Side-chain swaps in a minibinder against the UPF0102 protein HED60_18830

The target, UPF0102 protein HED60_18830 from Planctomycetales, or possibly one domain of it, has the sequence: MRRWMQLLMRGPDRAVTLGARGERAAASHLKHTGYRILAKNLRSRFGEIDLLAEHRPSGTIIIVEVKTMRSEDPPPEVHVDHHKRRKLSALASQLVKRYRLEDRPVRFDVIGIVWPEGEKQPSRLTHHEAAFESTL

The starting design, a 77-residue minibinder, has the sequence: MDDLNLDPETRAEARELLAMYTSAYRGTLRSFRRFRARVRAAGGRMTPRERARYRDYLLSIRSNARLARHEAEELAQ

Predicted starting complex, target first:
């Protein structure tokens, strides 16, 4: 059932947050590089997932965290702390079971975006595959 | 520092997480075995796409096993 006030809850104008701009850019990148977006901004008591995607060539289910910053110094951090990793892994397990994706490997990626103040497009987008494993 | 007994609520969460990671580990491992069988039946050589999927399976299985072990260790203390 659709909520009656969705238009009002979305916000009134084009002044979107830096994070929301970054997420849209990350989603666009994924669509153009062989991914299908399955869901956005998933929440549970275990945490939040920015983007859930399928890598169509390999069939891998991708949990994507988007990190957006205004400058390259310091660069977007690719490391995910252990507590967040633990909670995101639990959420991923719930989603895989709920949507009957148990036949698929699951991977955690980070997309780092640099979007300088006043720019209409990001100046850098870097897609780090398997970023959780690199933090070990 | 030696670990301490978990409170009841924290223990309940650890048990739930352990069950979830164990289920994911077993399911992913089953799927990985089927994937390997398909590769063998097709001659044993993997395409670049299949090699990427193979890597992703190994990472996923290892991650779930590590997470399950962590929860089990917490519950044993």
């Amino acid at each position: 059932m659709r909520r009656w006030m969705q238009l009002l809850m979305r916000g009134p104008d084009r002044a979107v947050t830096l994070g929301a701009r970054g997420e849209r850019a990350a989603a666009s990148h994924l669509k153009h590089t062989g991914y299908r977006i399955l869901a956005k901004n998933l929440r549970s008591r275990f945490g939040e997932i920015d983007l859930l995607a399928e890598h169509r060539p390999s069939g891998t289910i991708i949990i994507v965290e988007v990190k957006t910053m205004r400058s390259e110094d310091p660069p977007p951090e690719v490391h995910v702390d252990h507590h967040k990793r633990r909670k995101l892994s639990a959420l991923a397990s719930q989603l895989v079971k709920r949507y009957r994706l148990e036949d698929r490997p699951v991977r955690f990626d980070v997309i780092g975006i640099v979007w300088p103040e006043g720019e209409k497009q990001p100046s850098r987008l870097t897609h780090h595959e398997a970023a959780f494993e690199s933090t070990l | 520092m030696d670990d301490l007994n978990l409170d009841p609520e924290t223990r309940a969460e650890a048990r739930e997480l352990l069950a979830m990671y164990t289920s994911a580990y077993r399911g992913t491992l089953r799927s990985f075995r089927r994937f390997r069988a398909r590769v063998r039946a097709a001659g044993g050589r993997m395409t670049p796409r299949e090699r990427a999927r193979y890597r992703d399976y190994l990472l996923s299985i290892r991650s779930n096993a590590r997470l399950a072990r962590h929860e089990a260790e917490e519950l044993a203390q």

The site on the target includes a helix bearing His82, Arg86, Ser89 and Ala90, strand residues Thr60 and Arg107, and loops carrying Arg45 and Phe46, Pro57 and Ser58, and Glu102 to Pro105. The binder meets it with two helices. All structures and outcomes here are computed rather than measured, with each effect judged by a score for the predicted interface. Every mutant is made from, and compared with, the best design so far, called the reference. Swapped residues always belong to the binder.

The first mutant is Tyr21Phe, in the binder's first helix. The tyrosine lies against target Arg86, Ser89 and Ala90 and hydrogen-bonds to the backbone of Arg86. By the score the mutant is far superior, and it becomes the reference. Phenylalanine gives up the hydrogen bond but stays against Ser89 and Ala90, while binder Glu13 gains a salt bridge to target Arg86. A hydroxyl is costly to bury, so a purely nonpolar ring may sit more comfortably on this helix.

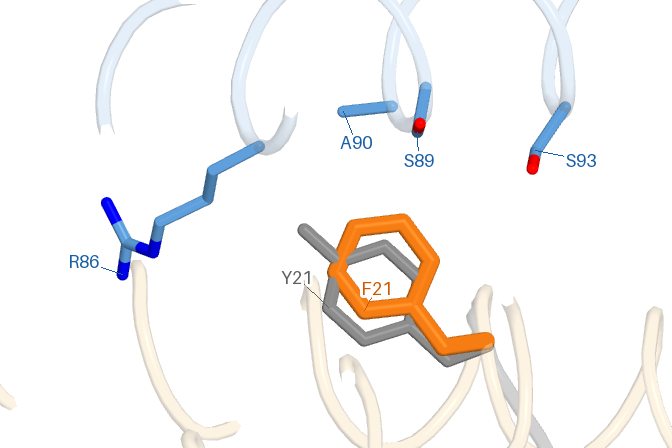
Tyr21Phe beside target Arg86, Ser89, Ala90 and Ser93, with the old side chain gray, the new one orange and target residues blue. Only one of the repeated predictions is pictured each time, with dashes for its possible hydrogen bonds; a bond that most other predictions lack is treated as absent in the text.

Glu71Tyr, in the second helix, replaces an acid that rests on target Arg86 and forms a salt bridge with it. The result is far inferior by the score, and Glu71 stays. No reliable binding arrangement is predicted. Tyrosine can stack against an arginine but cannot balance its charge, which is probably what this position requires.

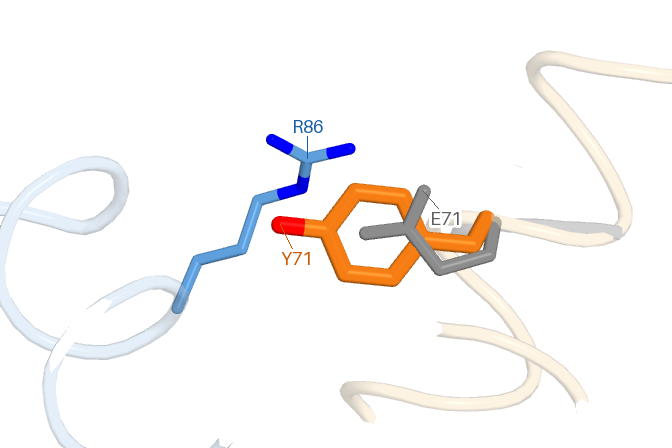
Glu71Tyr overlaid on the reference pose, near target Arg86.

Glu16Asp+Ser23Lys alters two sites in the first helix. Glu16 pairs with target Arg45, whereas Ser23 has no consistent partner. This mutant proves far inferior and is set aside. Its placement on the target is uncertain. The shorter aspartate may fail to reach Arg45, or the added lysine may be unwelcome near a target rich in basic residues, but the two effects cannot be separated.

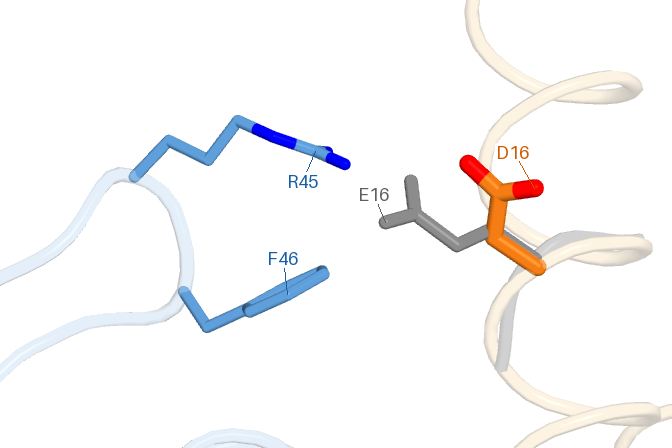
Glu16Asp overlaid on the reference pose, near target Arg45 and Phe46.

Thr28Ser+His70Tyr changes one residue in each helix. Thr28 only grazes target Glu102, and His70 touches and hydrogen-bonds to target His82. The score rates the pair superior, so both swaps enter the reference. Ser28 makes no lasting contact, while Tyr70 lies against both His82 and Arg86. Near position 28, binder Ser31 gains hydrogen bonds to the target's Glu102 backbone and to Asp103, and binder Arg34 gains a salt bridge to Asp103. Closer seating on this acidic loop or the wider reach of the tyrosine could explain the gain, and neither swap can be credited alone.

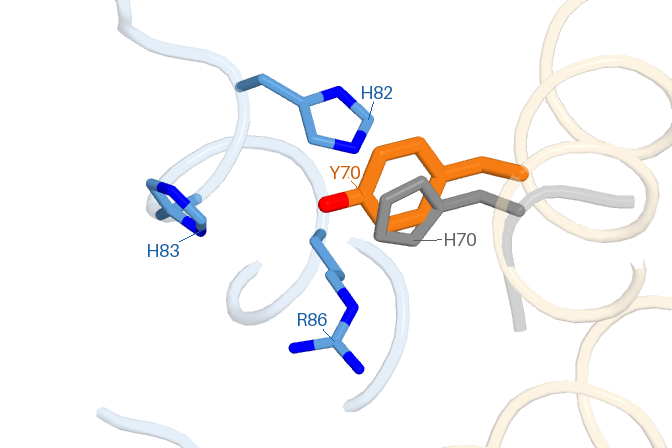
His70Tyr beside target His82, His83 and Arg86.

In Glu13Gln, the affected residue is a first-helix glutamate that bridges to target Arg86 and Lys87. The mutant is far inferior by the score and is not kept. The model finds no dependable pose for it. Because glutamine has nearly the same size and shape as glutamate, the missing negative charge is the likely cause.

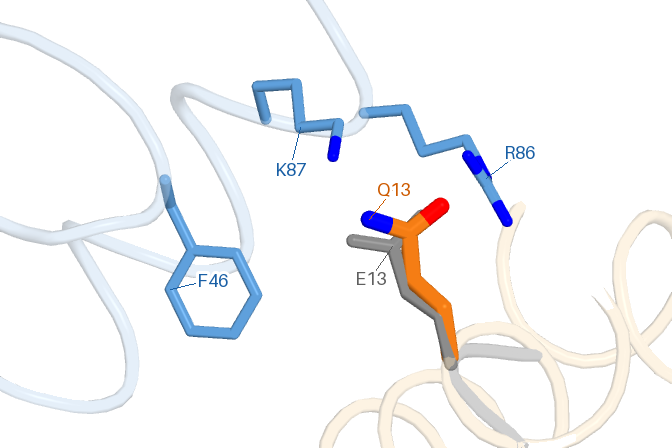
Glu13Gln overlaid on the reference pose, near target Phe46, Arg86 and Lys87.

Arg49Ala shortens a second-helix side chain that leans on target Pro57. It comes out superior and is carried forward. Alanine still touches the proline. Farther along, binder Arg66 gains contact with target Leu136 and is no longer close to the like charge of target Arg85, although binder Ser63 loses a hydrogen bond to target Glu133. A methyl group seems sufficient against Pro57, and removing the long, charged chain may let the helix settle differently.

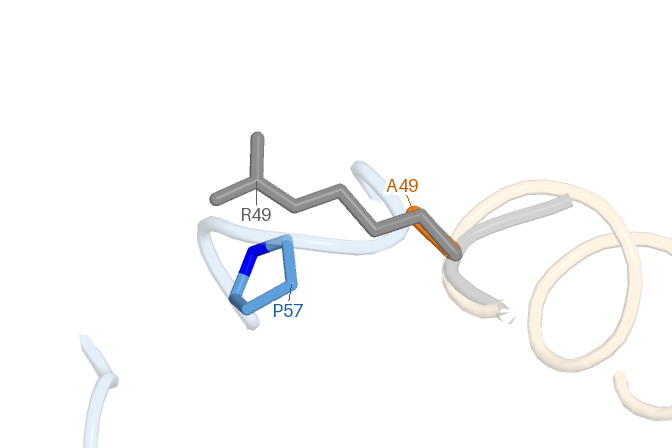
Arg49Ala beside target Pro57.

Ser31Met concerns the first-helix serine that sits against target Asp103 and hydrogen-bonds both to that residue and to the backbone of Glu102. By the score this mutant is far inferior, and the serine remains. No convincing complex emerges. Methionine lacks the hydroxyl for those bonds and is probably too long for such a close approach to the loop.

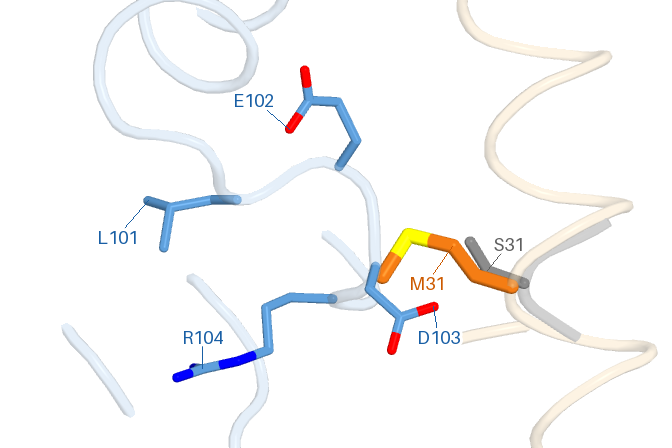
Ser31Met overlaid on the reference pose, near target Leu101, Glu102, Asp103 and Arg104.

Phe21Leu+Tyr57Leu exchanges two aromatic residues for leucine. Phe21 covers target Arg86, Ser89 and Ala90, while Tyr57, in the second helix, rests on target Pro105 and hydrogen-bonds to the backbone of Asp103. The double mutant is far inferior, leaving the reference unchanged. It cannot be placed on the target with confidence. Leucine is hydrophobic but offers neither a flat face nor a hydroxyl, and the damage could arise at either position or both.

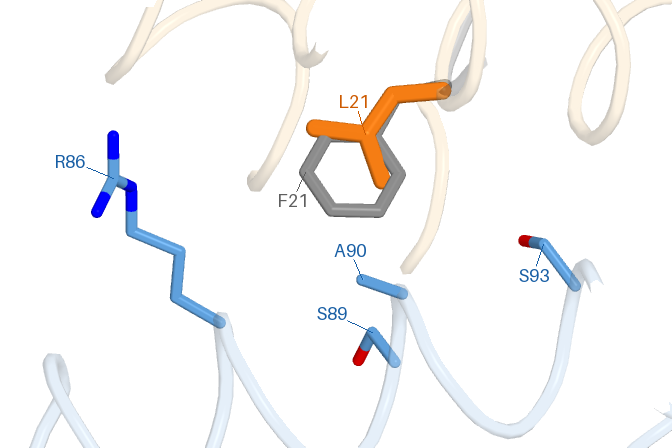
Phe21Leu overlaid on the reference pose, near target Arg86, Ser89, Ala90 and Ser93.

Ala49Leu enlarges the residue that touches target Pro57. The score marks it as inferior, so alanine is retained. Leucine also contacts the proline, but binder Arg53, one turn away, loses its hydrogen bond to the backbone of target Asp103. Since alanine outranks both arginine and leucine here, bulk at this position probably hinders the seating of the helix.

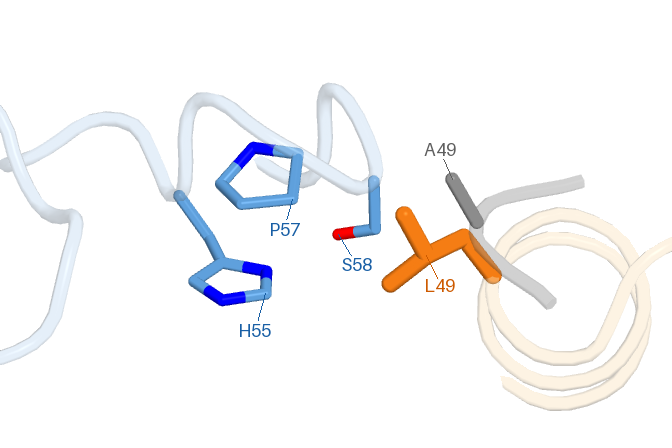
Ala49Leu beside target His55, Pro57 and Ser58.

Glu16Arg reverses the charge of the residue paired with target Arg45. This mutant is far inferior by the score and is discarded. The prediction yields no trustworthy pose. Putting two arginines face to face would turn attraction into repulsion, and this single swap supports the need for an acid at position 16 more directly than the earlier double mutant does.

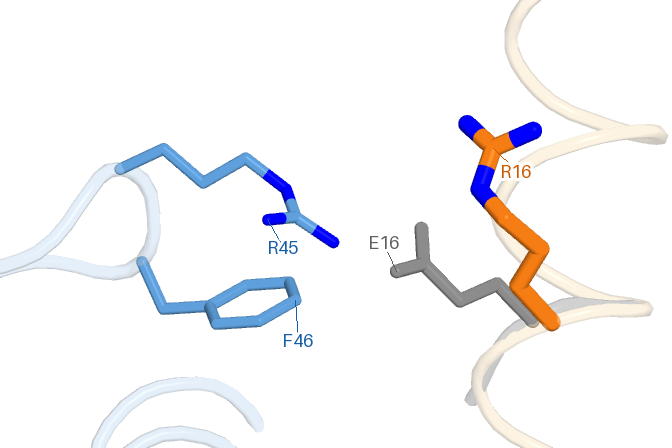
Glu16Arg overlaid on the reference pose, near target Arg45 and Phe46.

Ala52Ser adds a hydroxyl to a second-helix residue that just brushes target Ser58. The score is essentially unchanged, and the reference keeps alanine. Serine makes the same marginal contact and finds no hydrogen-bond partner on the target, suggesting that either small residue serves at this edge.

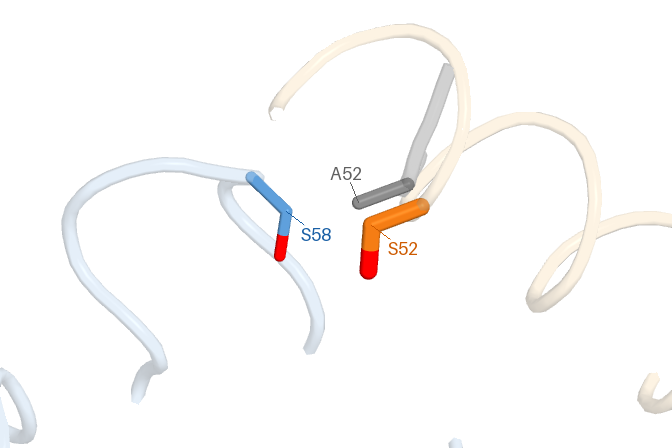
Ala52Ser beside target Ser58.

Tyr70Glu puts an acid in place of the ring lying against target His82 and Arg86. Mutant and reference are about level by the score, and tyrosine stays. Glutamate touches and hydrogen-bonds to His82 and forms a salt bridge with target Arg85, but it loses the Arg86 contact, and binder Arg66 again lies near the like charge of Arg85. Polar contacts appear to compensate for the lost packing, so a ring is not essential here.

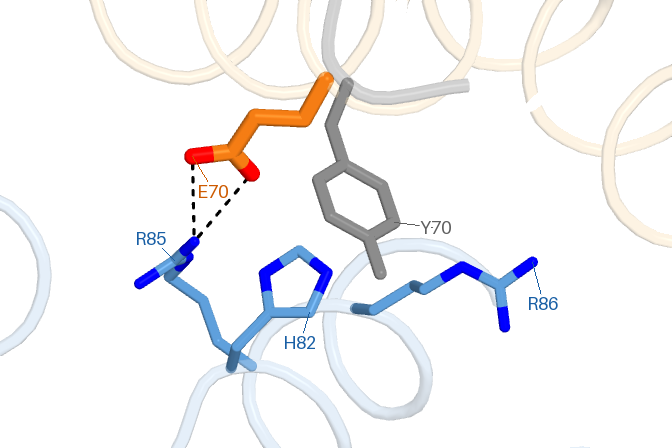
Tyr70Glu beside target His82, Arg85 and Arg86.

Tyr57Arg replaces the ring that lies on target Pro105 and bonds to the Asp103 backbone. The outcome is far inferior, and the swap is dropped. The binder's position becomes unreliable in the model. Arginine can donate hydrogen bonds, but it is flexible and would bring positive charge close to target Arg104. Together with the leucine double mutant, this suggests that the loop favors a rigid ring against its proline.

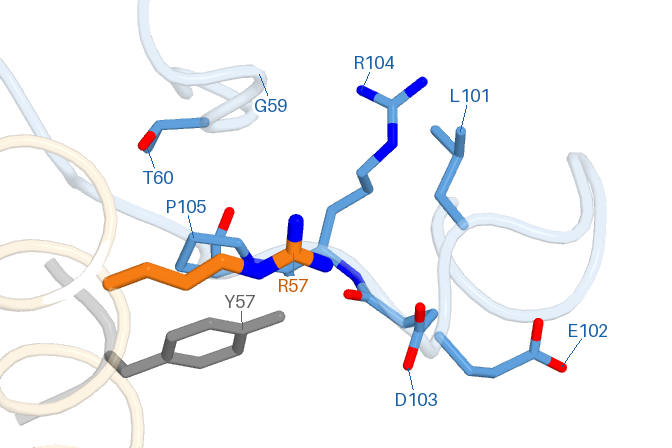
Tyr57Arg overlaid on the reference pose, near target Thr60, Asp103, Arg104 and Pro105.

Glu71Phe substitutes a nonpolar ring for the glutamate bridging to target Arg86. By the score it is far inferior, so glutamate is kept. The binder adopts a different pose, in which phenylalanine contacts Arg86 and Ser89. Both aromatic replacements at this position fare badly, which implies that packing against Arg86 does not make up for losing the charge pair.

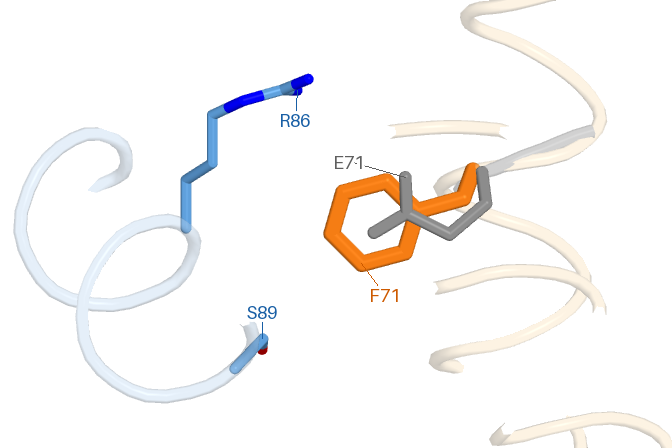
Glu71Phe beside target Arg86 and Ser89, with the old binder overlaid on the new pose.

Ala24Ile+Arg53Lys combines a swap in each helix. Ala24 makes glancing contact with target Ser93. Arg53 lies against target Ser58 and Pro105, near the like charge of Arg104, and hydrogen-bonds to the backbones of Ser58 and Asp103. The pair is far inferior by the score and is not adopted. No well-defined pose is obtained. Lysine keeps the charge but may not span two backbone sites as arginine's broad guanidinium group can, and isoleucine may crowd Ser93. Either could be responsible.

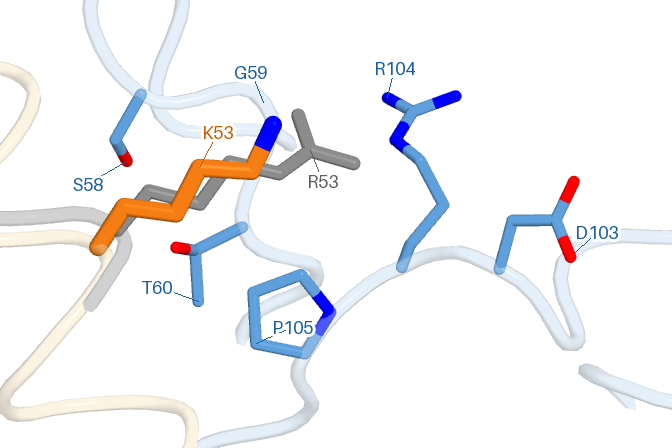
Arg53Lys overlaid on the reference pose, near target Ser58, Asp103, Arg104 and Pro105.

Asp56His changes a second-helix acid that touches target Thr60 and Pro105, hydrogen-bonds to Thr60 and forms a salt bridge with Arg107. The score places the mutant as inferior, and aspartate remains. Histidine contacts all three residues and hydrogen-bonds to Thr60 and Arg107, while binder Ser60 gains a bond to the backbone of target Val106. The salt bridge is gone, however, and the added contacts apparently do not replace it.

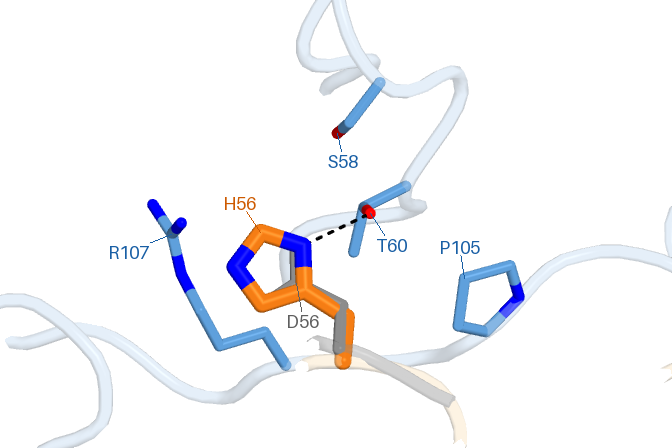
Asp56His beside target Ser58, Thr60, Pro105 and Arg107.

The best design overall is Tyr21Phe+Thr28Ser+Arg49Ala+His70Tyr, which is far superior to the start by the score and has a confidently predicted interface. Its sequence is: MDDLNLDPETRAEARELLAMFTSAYRGSLRSFRRFRARVRAAGGRMTPAERARYRDYLLSIRSNARLARYEAEELAQ

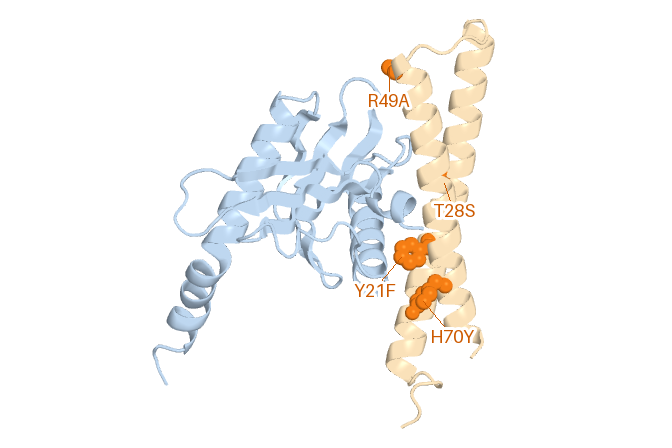
The final complex, with the target pale blue, the binder pale orange and side chains that differ from the start as orange spheres.

Against this target, the predictions favor acids opposite the basic residues: binder Glu16 at Arg45, Asp56 at Arg107 and Glu71 at Arg86. Glu13 is also favored over glutamine, although its salt bridges do not appear in the final model. The target helix around Ser89 and Ala90 suits a nonpolar ring at binder position 21, with Leu17 and Met20, both untested, covering target Phe46 nearby. The loop from Glu102 to Pro105 is served by the binder's small, hydrogen-bonding Ser31, its aromatic Tyr57 and its Arg53, though that arginine is varied only in a double mutant.

Position 49 does best with a small side chain against target Pro57, while position 52 accepts alanine or serine and position 70 accepts tyrosine or glutamate. The predictions argue against neutralizing or reversing the paired acids, adding bulk at positions 31 or 49, and giving up the ring at position 57.